# Side-chain substitutions in a minibinder against a pentapeptide repeat-containing protein

The target is a pentapeptide repeat-containing protein from Enterobacteriaceae, possibly a single domain of it.

Target sequence: MARNKKSKNAFSYNNRDVASRNFINKNFNKTHSYHSNFFQSKFTNTSFIGASLKWCNFTGSLFQSSLLRGVLFRGGSLRHVVFKECIINACDLDRCKTEGLMIDKCYIVREGANKSLI

Starting binder sequence: QNYYSIFVDIEDTDDPLDMIKQPYKAVIKMLKEGKNPYGISEKELKEAIKTLKKLLRNFGEQDGELEEVLKLIKEDE

The predicted pose of the binder on its target:
């Protein structure tokens, strides 16, 4: 099976419609994906260390059992997003829409000198 | 709104397993030494350990290092 519109890295999309996708066991560390639509997508057992996901639409998405360190969500939508059983550290939610954002059984890890809150 | 803040000095890393191992070891130390600087109950620390073990197993299997992860987990029992 040849690769579909999903690139070598699931988050290497810019200005793409990637709604309703189920990403399992992915490593998207340091991925850059801007202005992309991940509406109602599910991310399970997936790593996002250092990922830049600015201006992306994650409305209604679920992040489950995933690692989010230094993720830049800036300017995007986290409306009705659920983070469940995730490790979250130093993520940037500046200018994000966050209505209905839920965090369930997540562990927010803070570095000593530079702290960020979700 | 059910989350836990665990203040851990961690080294910068691109390795998913290392990202989990650092807070895991810190929580184990908190439980064993009885120090609770963040006001986290013993029950919550034990739940955190359970979740962190699940993450270690999942990412260990994904990275081909499950035996190493299981050895680490067993050492704390």

All structures and effects on binding described here are computed predictions, not measurements.

## 1. I10→L

The substitution I10→L, in the binder's first strand, leaves the modelled interaction essentially unchanged. Isoleucine lies against target V109 and E111, whereas leucine reaches only V109. The retained hydrophobic contact appears sufficient, and the starting design remains the current lead.

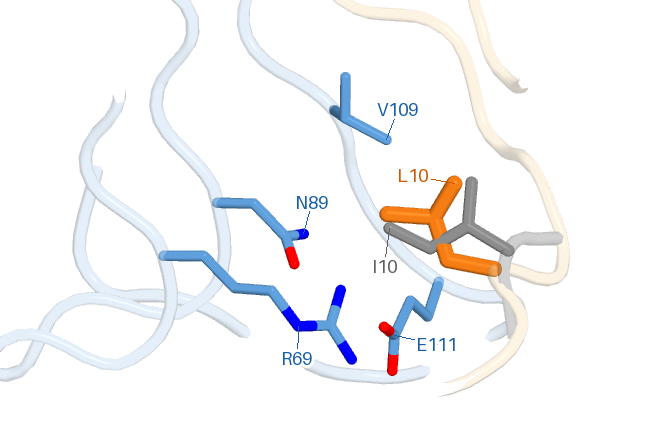
I10→L near target V109 and E111, with the old side chain in gray, the new one in orange and target residues in blue. Only one of the repeated predictions is pictured each time, with dashes for its possible hydrogen bonds; the text goes by what most predictions agree on, which may be fewer bonds.

## 2. Q62→N

With Q62→N, in the binder's second helix, the design ranks about level with the current lead. Glutamine rests on target N25 and hydrogen-bonds to target N45. The shorter asparagine both touches and hydrogen-bonds to N25, so one polar partner may simply stand in for another. Q62 is retained.

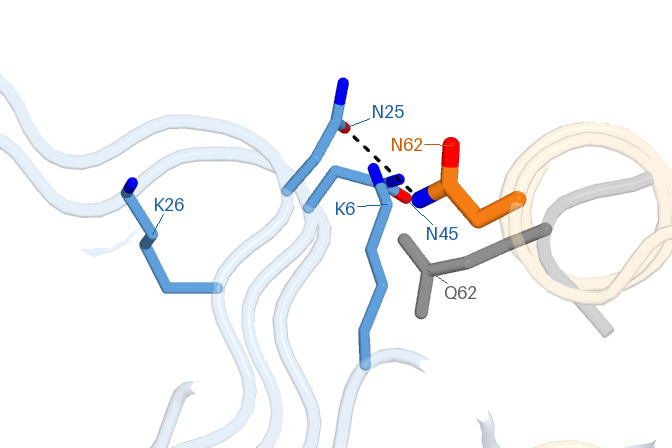
Q62→N with target N25, K26 and N45.

## 3. N58→H

N58→H weakens the modelled interaction and is not kept. The original asparagine, also in the second helix, sits against target N45. A bulkier imidazole ring may fit poorly there, but the variant cannot be placed reliably on the target, so its contacts offer no test of that idea.

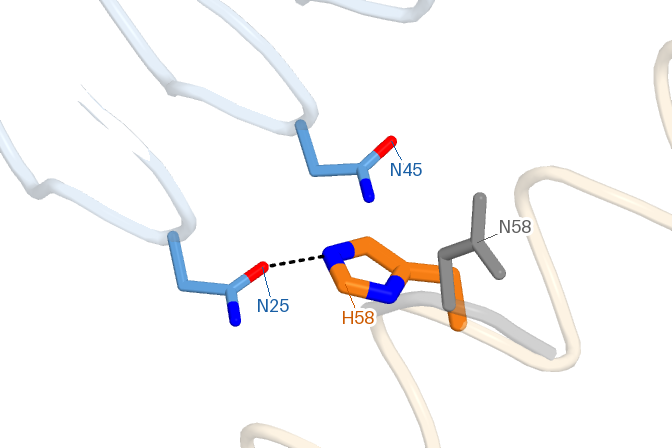
N58→H beside target N25 and N45.

## 4. D14→W

The loop substitution D14→W makes no appreciable difference to the ranking. The backbone hydrogen bond to target N29 survives, while the salt bridge to target K30 gives way to packing of the indole against K30, I49 and G50. The added surface plausibly offsets the lost charge pair. The current lead stands.

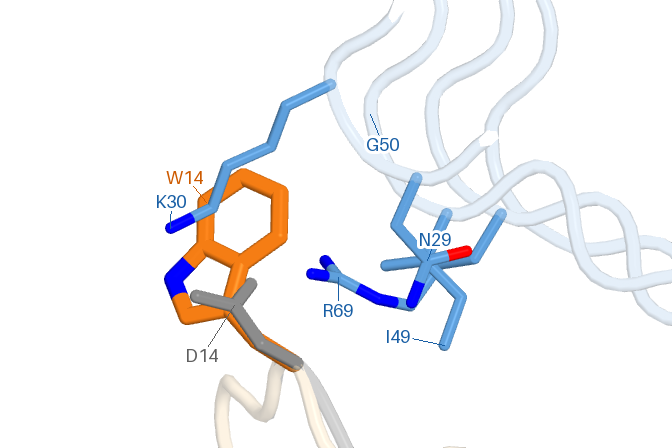
D14→W among target N29, K30, I49 and G50.

## 5. N2→R

The modelled interaction holds steady under N2→R, which is not adopted. In the current lead, this loop residue forms main-chain hydrogen bonds with the backbone of target I103 and K105. Arginine only grazes I103, D104 and K105, suggesting that the interface depends little on how this terminal position is anchored.

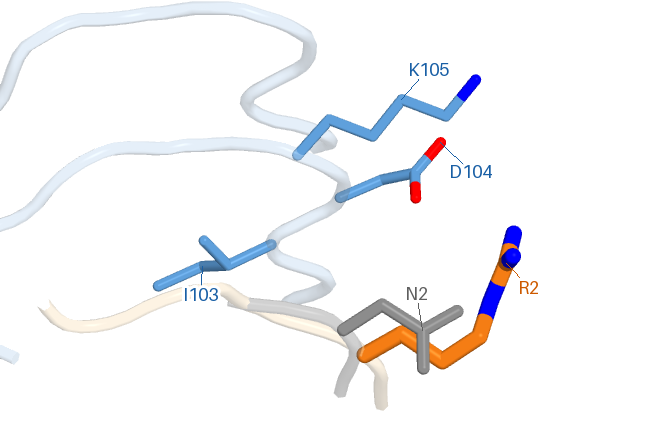
N2→R alongside target I103, D104 and K105.

## 6. F59→I

After F59→I, the design ranks far lower. From the second helix, the phenylalanine ring covers target N45, T46 and L67. Isoleucine is also hydrophobic, but it is smaller and β-branched and probably cannot cover the same patch. This remains an inference, since no dependable pose emerges for the variant. F59 stays.

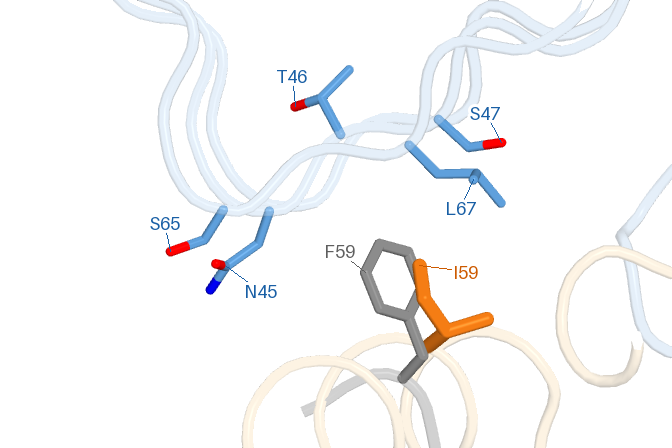
F59→I facing target N45, T46, S47 and L67.

## 7. A48→L

A48→L ranks much the same as the current lead. Both side chains extend from the second helix onto target Y107, and the variant adds a hydrogen bond elsewhere, between binder S5 and target R110. The extra hydrophobic bulk is accommodated without evident benefit and is not carried forward.

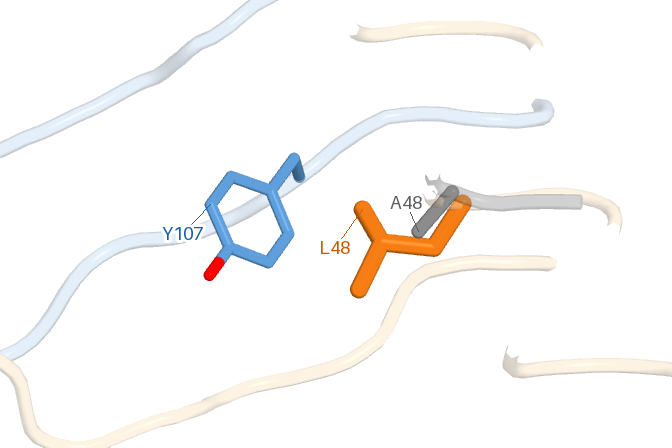
A48→L next to target Y107.

## 8. A48→G

With A48→G, the modelled interaction gets stronger. The methyl contact with target Y107 is replaced by a hydrogen bond from the binder's backbone to that tyrosine. Glycine usually costs helix stability, but here the absence of a side chain may expose the main chain in a way that neither alanine nor leucine allows.

Other contacts adjust as well. Binder Q1 hydrogen-bonds to the backbone of target L101, and binder I6 and L55 meet target V109 and L67, respectively. Binder T51 and N58 lose their packing against target Y107 and N45. The gain may therefore be partly distributed. This variant becomes the current lead.

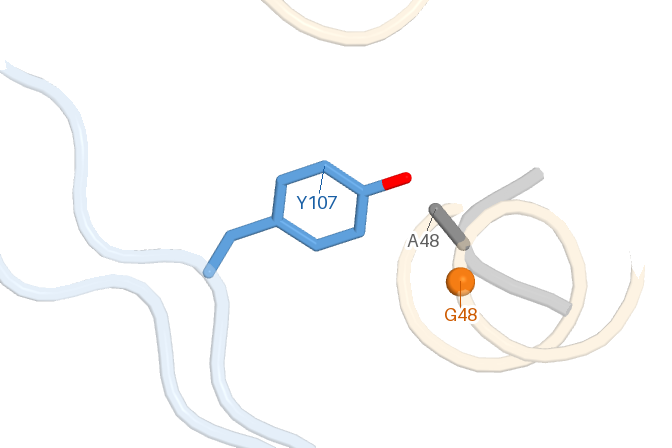
A48→G and target Y107.

## 9. S5→N

S5→N ranks higher than the current lead and replaces it, with G48 retained. Serine, in the loop before the first strand, makes only marginal contact with target I108 and R110. Asparagine forms a hydrogen bond to R110, probably because its longer side chain brings an acceptor within reach of the arginine.

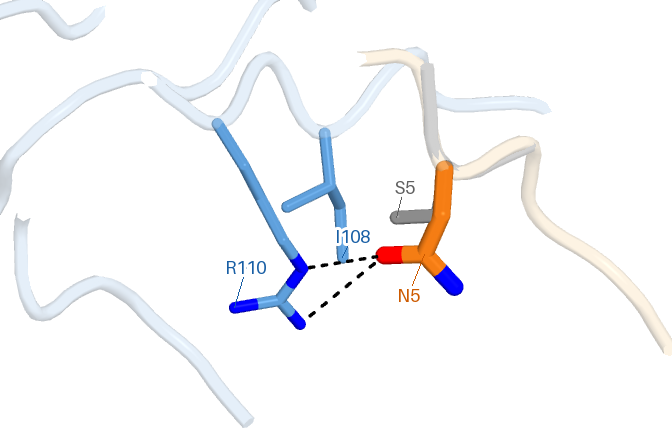
S5→N near target I108 and R110.

## 10. N58→D

The modelled interaction becomes much weaker with N58→D. The local contacts do not explain this: aspartate keeps the packing against target N45 and adds a hydrogen bond to it, while binder K54 gains one to target S65.

The losses lie at the binder's N-terminus, where Y3 leaves target C106, N5 loses its hydrogen bond to target R110, and I6 loses its backbone pairing with R110. As histidine also ranks lower, position 58 may be sensitive to both size and charge. N58 is retained.

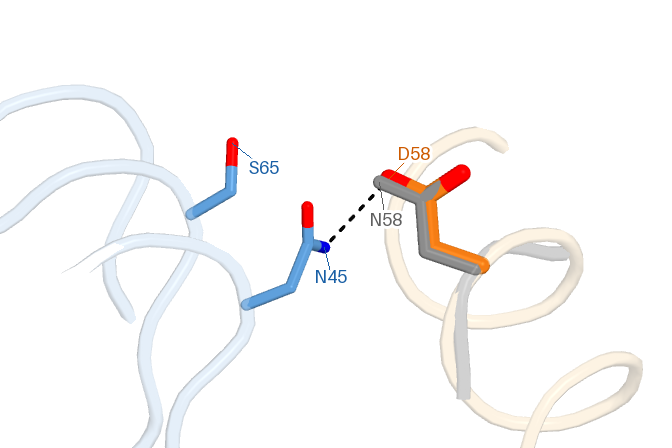
N58→D with target N45 and S65.

## 11. D12→Q

D12→Q drops the design far down the ranking and is discarded. The loop aspartate forms a salt bridge with target R69, which the neutral glutamine hardly contacts. In this pose, the charge pair appears to be an important anchor that an amide cannot replace.

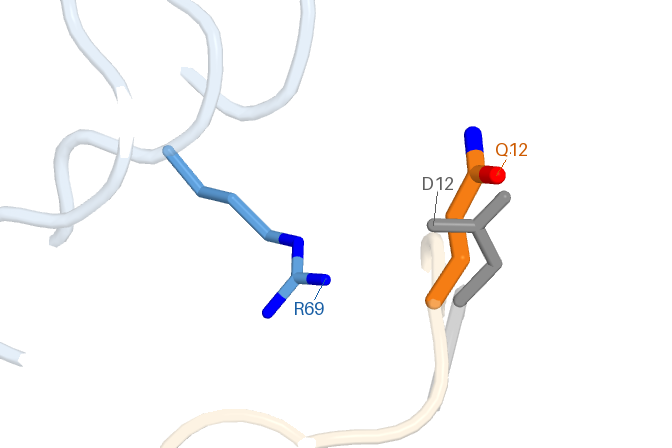
D12→Q opposite target R69.

## 12. F59→W

F59→W greatly weakens the modelled interaction. Tryptophan preserves the packing on target N45, T46 and L67, extends it to S47 and hydrogen-bonds to N45. Binder D15 and L17 also pick up target R3, through a salt bridge and packing, respectively.

These added contacts do not account for the decline. Since the smaller isoleucine also ranks far lower, the site may require the particular size and shape of phenylalanine, which the current lead keeps.

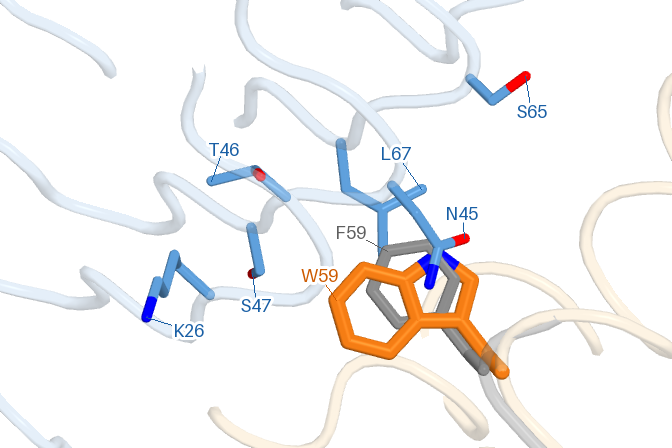
F59→W over target N45, T46, S47 and L67.

## 13. Q62→Y

The ranking is essentially unaffected by Q62→Y. Tyrosine still lies against target N25 but gives up the hydrogen bond to target N45. Together with the asparagine variant, this suggests that the bond is dispensable and that position 62 accepts varied side chains. The current lead is unchanged.

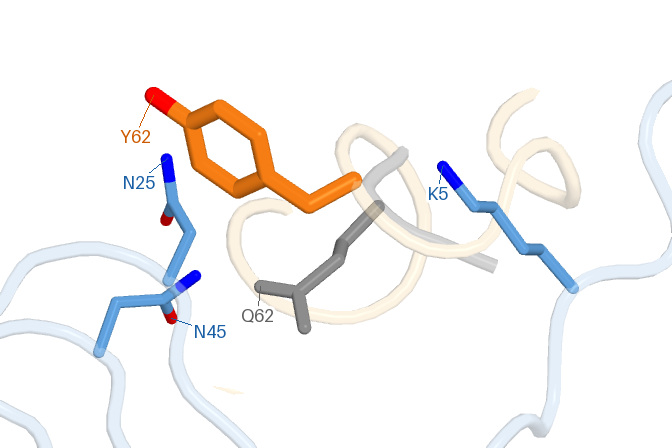
Q62→Y near target N25 and N45.

## 14. F7→P

The design ranks lower with F7→P, in the first strand. Phenylalanine packs against target R110, an arrangement that suits an aromatic ring, whereas proline scarcely reaches it. Proline also lacks an amide hydrogen and fits poorly into a regular strand.

Consistent with that, binder N5 loses its hydrogen bond to R110, V8 its backbone pairing with R110, and I6 its contact with target V109. New backbone pairing of binder N2 with target C106 and packing of binder K54 on target E85 evidently do not compensate. F7 stays.

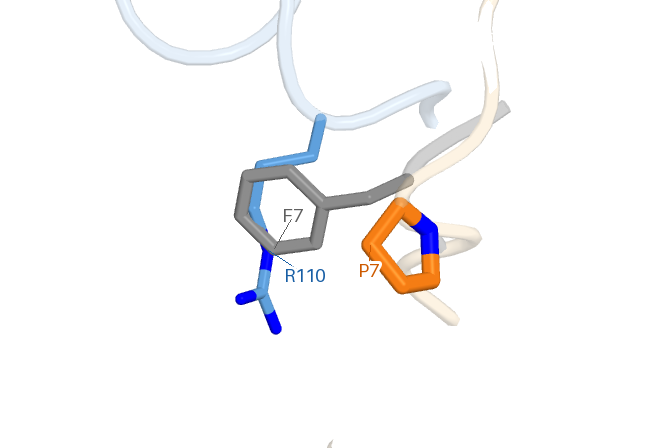
F7→P beside target R110.

## 15. F7→K

Under F7→K, the modelled interaction gets weaker, and the current lead is retained. Lysine is compatible with a strand, yet it too makes only glancing contact with target R110, and it brings a like charge. The loss of aromatic packing is common to both variants at position 7 and is the simplest explanation for their lower ranks.

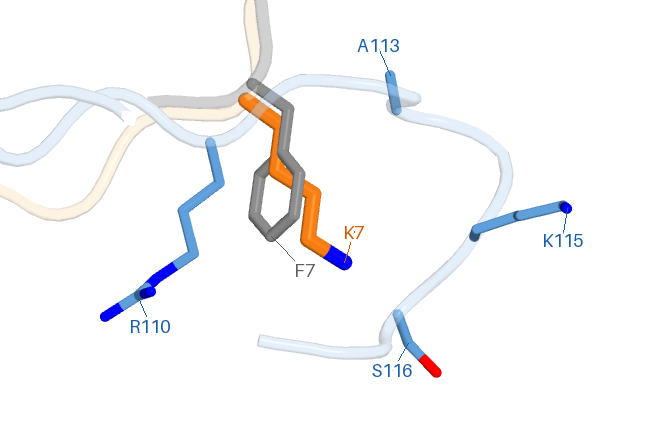
F7→K with target R110, A113, K115 and S116.

## 16. T51→N

T51→N ranks far below the current lead and is set aside. Threonine, in the second helix, rests against target E85, while asparagine only brushes E85 and K105. Elsewhere, binder I6 loses target V109 and binder F7 gains target K115. Looser packing may matter in this pose, although such modest changes do not fully explain so large a fall.

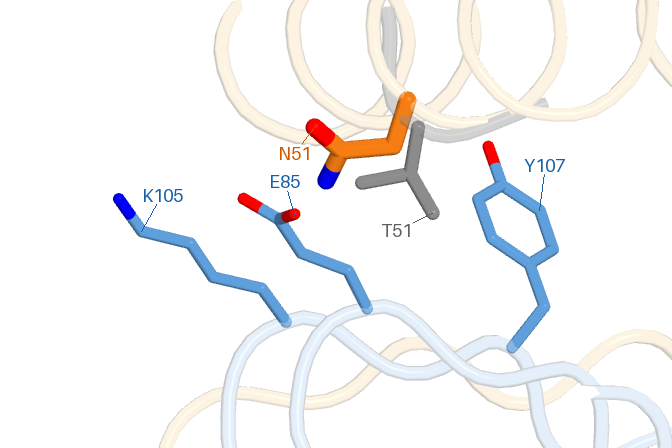
T51→N among target E85, K105 and Y107.

## 17. Y3→H

Y3→H strengthens the modelled interaction, and the pose shifts. Tyrosine, in the N-terminal loop, lies on target I103, C106 and I108. Histidine instead packs against target M102 and D104 and hydrogen-bonds to D104, a suitable acidic partner for an imidazole.

Its neighbours move with it. Binder Y4 exchanges backbone pairing with target C106 for pairing with K105, gains a backbone hydrogen bond to D104 and leaves Y107. Binder N5 now hydrogen-bonds to the backbone of target I103, while binder N2 releases target K105. The segment appears to slide into a new register along the target strand, so the benefit probably extends beyond the histidine's own contacts. The variant becomes the current lead, carrying H3, N5 and G48.

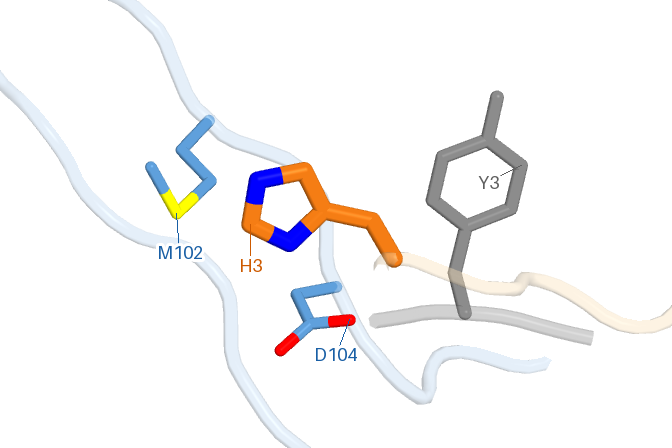
Y3→H near target M102 and D104, with the old binder superimposed on the new pose.

## 18. T51→N

On the H3 background, T51→N leaves the ranking about where it is. Asparagine now maintains the packing against target E85, which may explain the contrast with step 16. Binder V8 moves from target Y107 to V109, and binder I10 loses backbone pairing with target R110 and G112. In return, binder N5 packs on target I108 and binder D14 forms a salt bridge with target R69. The effect of this substitution thus seems to depend on the pose. T51 is retained.

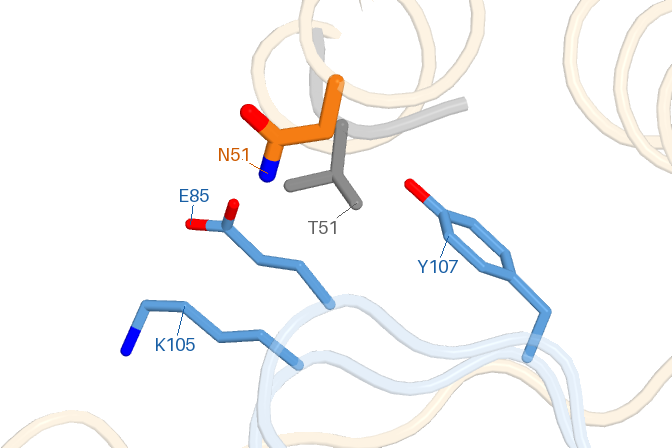
T51→N on the H3 background, with target E85, K105 and Y107.

## 19. D12→E

D12→E produces no clear change in the modelled interaction and is not adopted. In the shifted pose, binder D12 no longer pairs with target R69 and instead lies near the like-charged target E111. Glutamate adds packing against E111 but preserves the presumed repulsion, so this step does not test whether removing the charge would help.

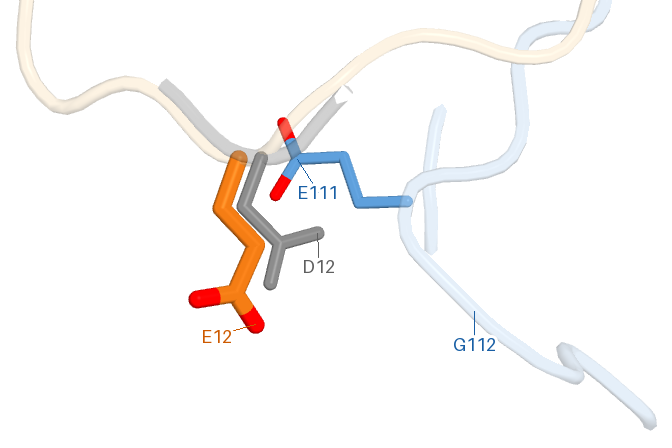
D12→E next to target E111 and G112.

## The resulting design and the preferences of the target

The best design is the lead from step 17, Y3→H + S5→N + A48→G. It ranks far higher than the starting design, and its interface is predicted with confidence.

Final binder sequence: QNHYNIFVDIEDTDDPLDMIKQPYKAVIKMLKEGKNPYGISEKELKEGIKTLKKLLRNFGEQDGELEEVLKLIKEDE

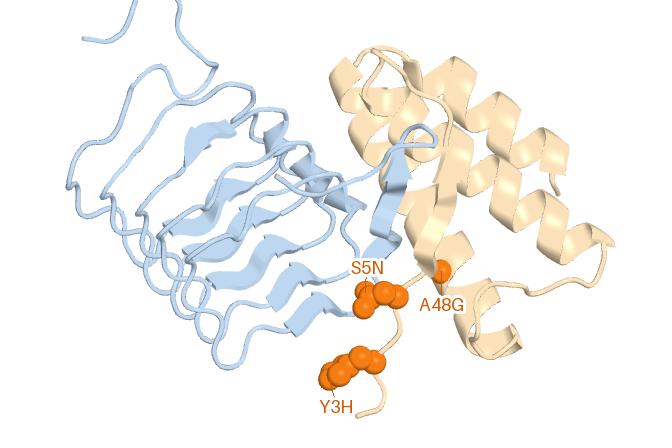
The final complex, with the target in pale blue, the binder in pale orange and the side chains that differ from the start as orange spheres.

The predictions favor a binder that pairs with the target's strand edge and packs helices against the adjoining surface. In the final model, the backbones of binder Y4, I6, V8 and I10 pair with the target between K105 and G112. Small polar groups suit the start of this segment: H3 hydrogen-bonds to target D104, and N5, first engaged with target R110, now bonds to the backbone of I103, K105 and C106. The predictions support an aromatic ring at position 7, now against target I108, over proline or lysine, although that comparison comes from the earlier pose.

In the second helix, the predictions favor glycine at 48 beside target Y107, a small neutral amide at 58 beside N45, and phenylalanine at 59 over N45, T46, S47, S66 and L67. Histidine or aspartate at 58 and isoleucine or tryptophan at 59 are best avoided. Threonine is the safer choice at 51, against target E85, because asparagine is tolerated only in the shifted pose. Binder I20 and L55 cover target I87, and binder K54 pairs with target E85, but these positions are untested. An acid at 12 is favored while it faces target R69, and its value beside E111 is unresolved. Positions 2, 10, 14 and 62 tolerate the substitutions tried without predicted gain, and additional contacts alone are no guide to a stronger modelled interaction.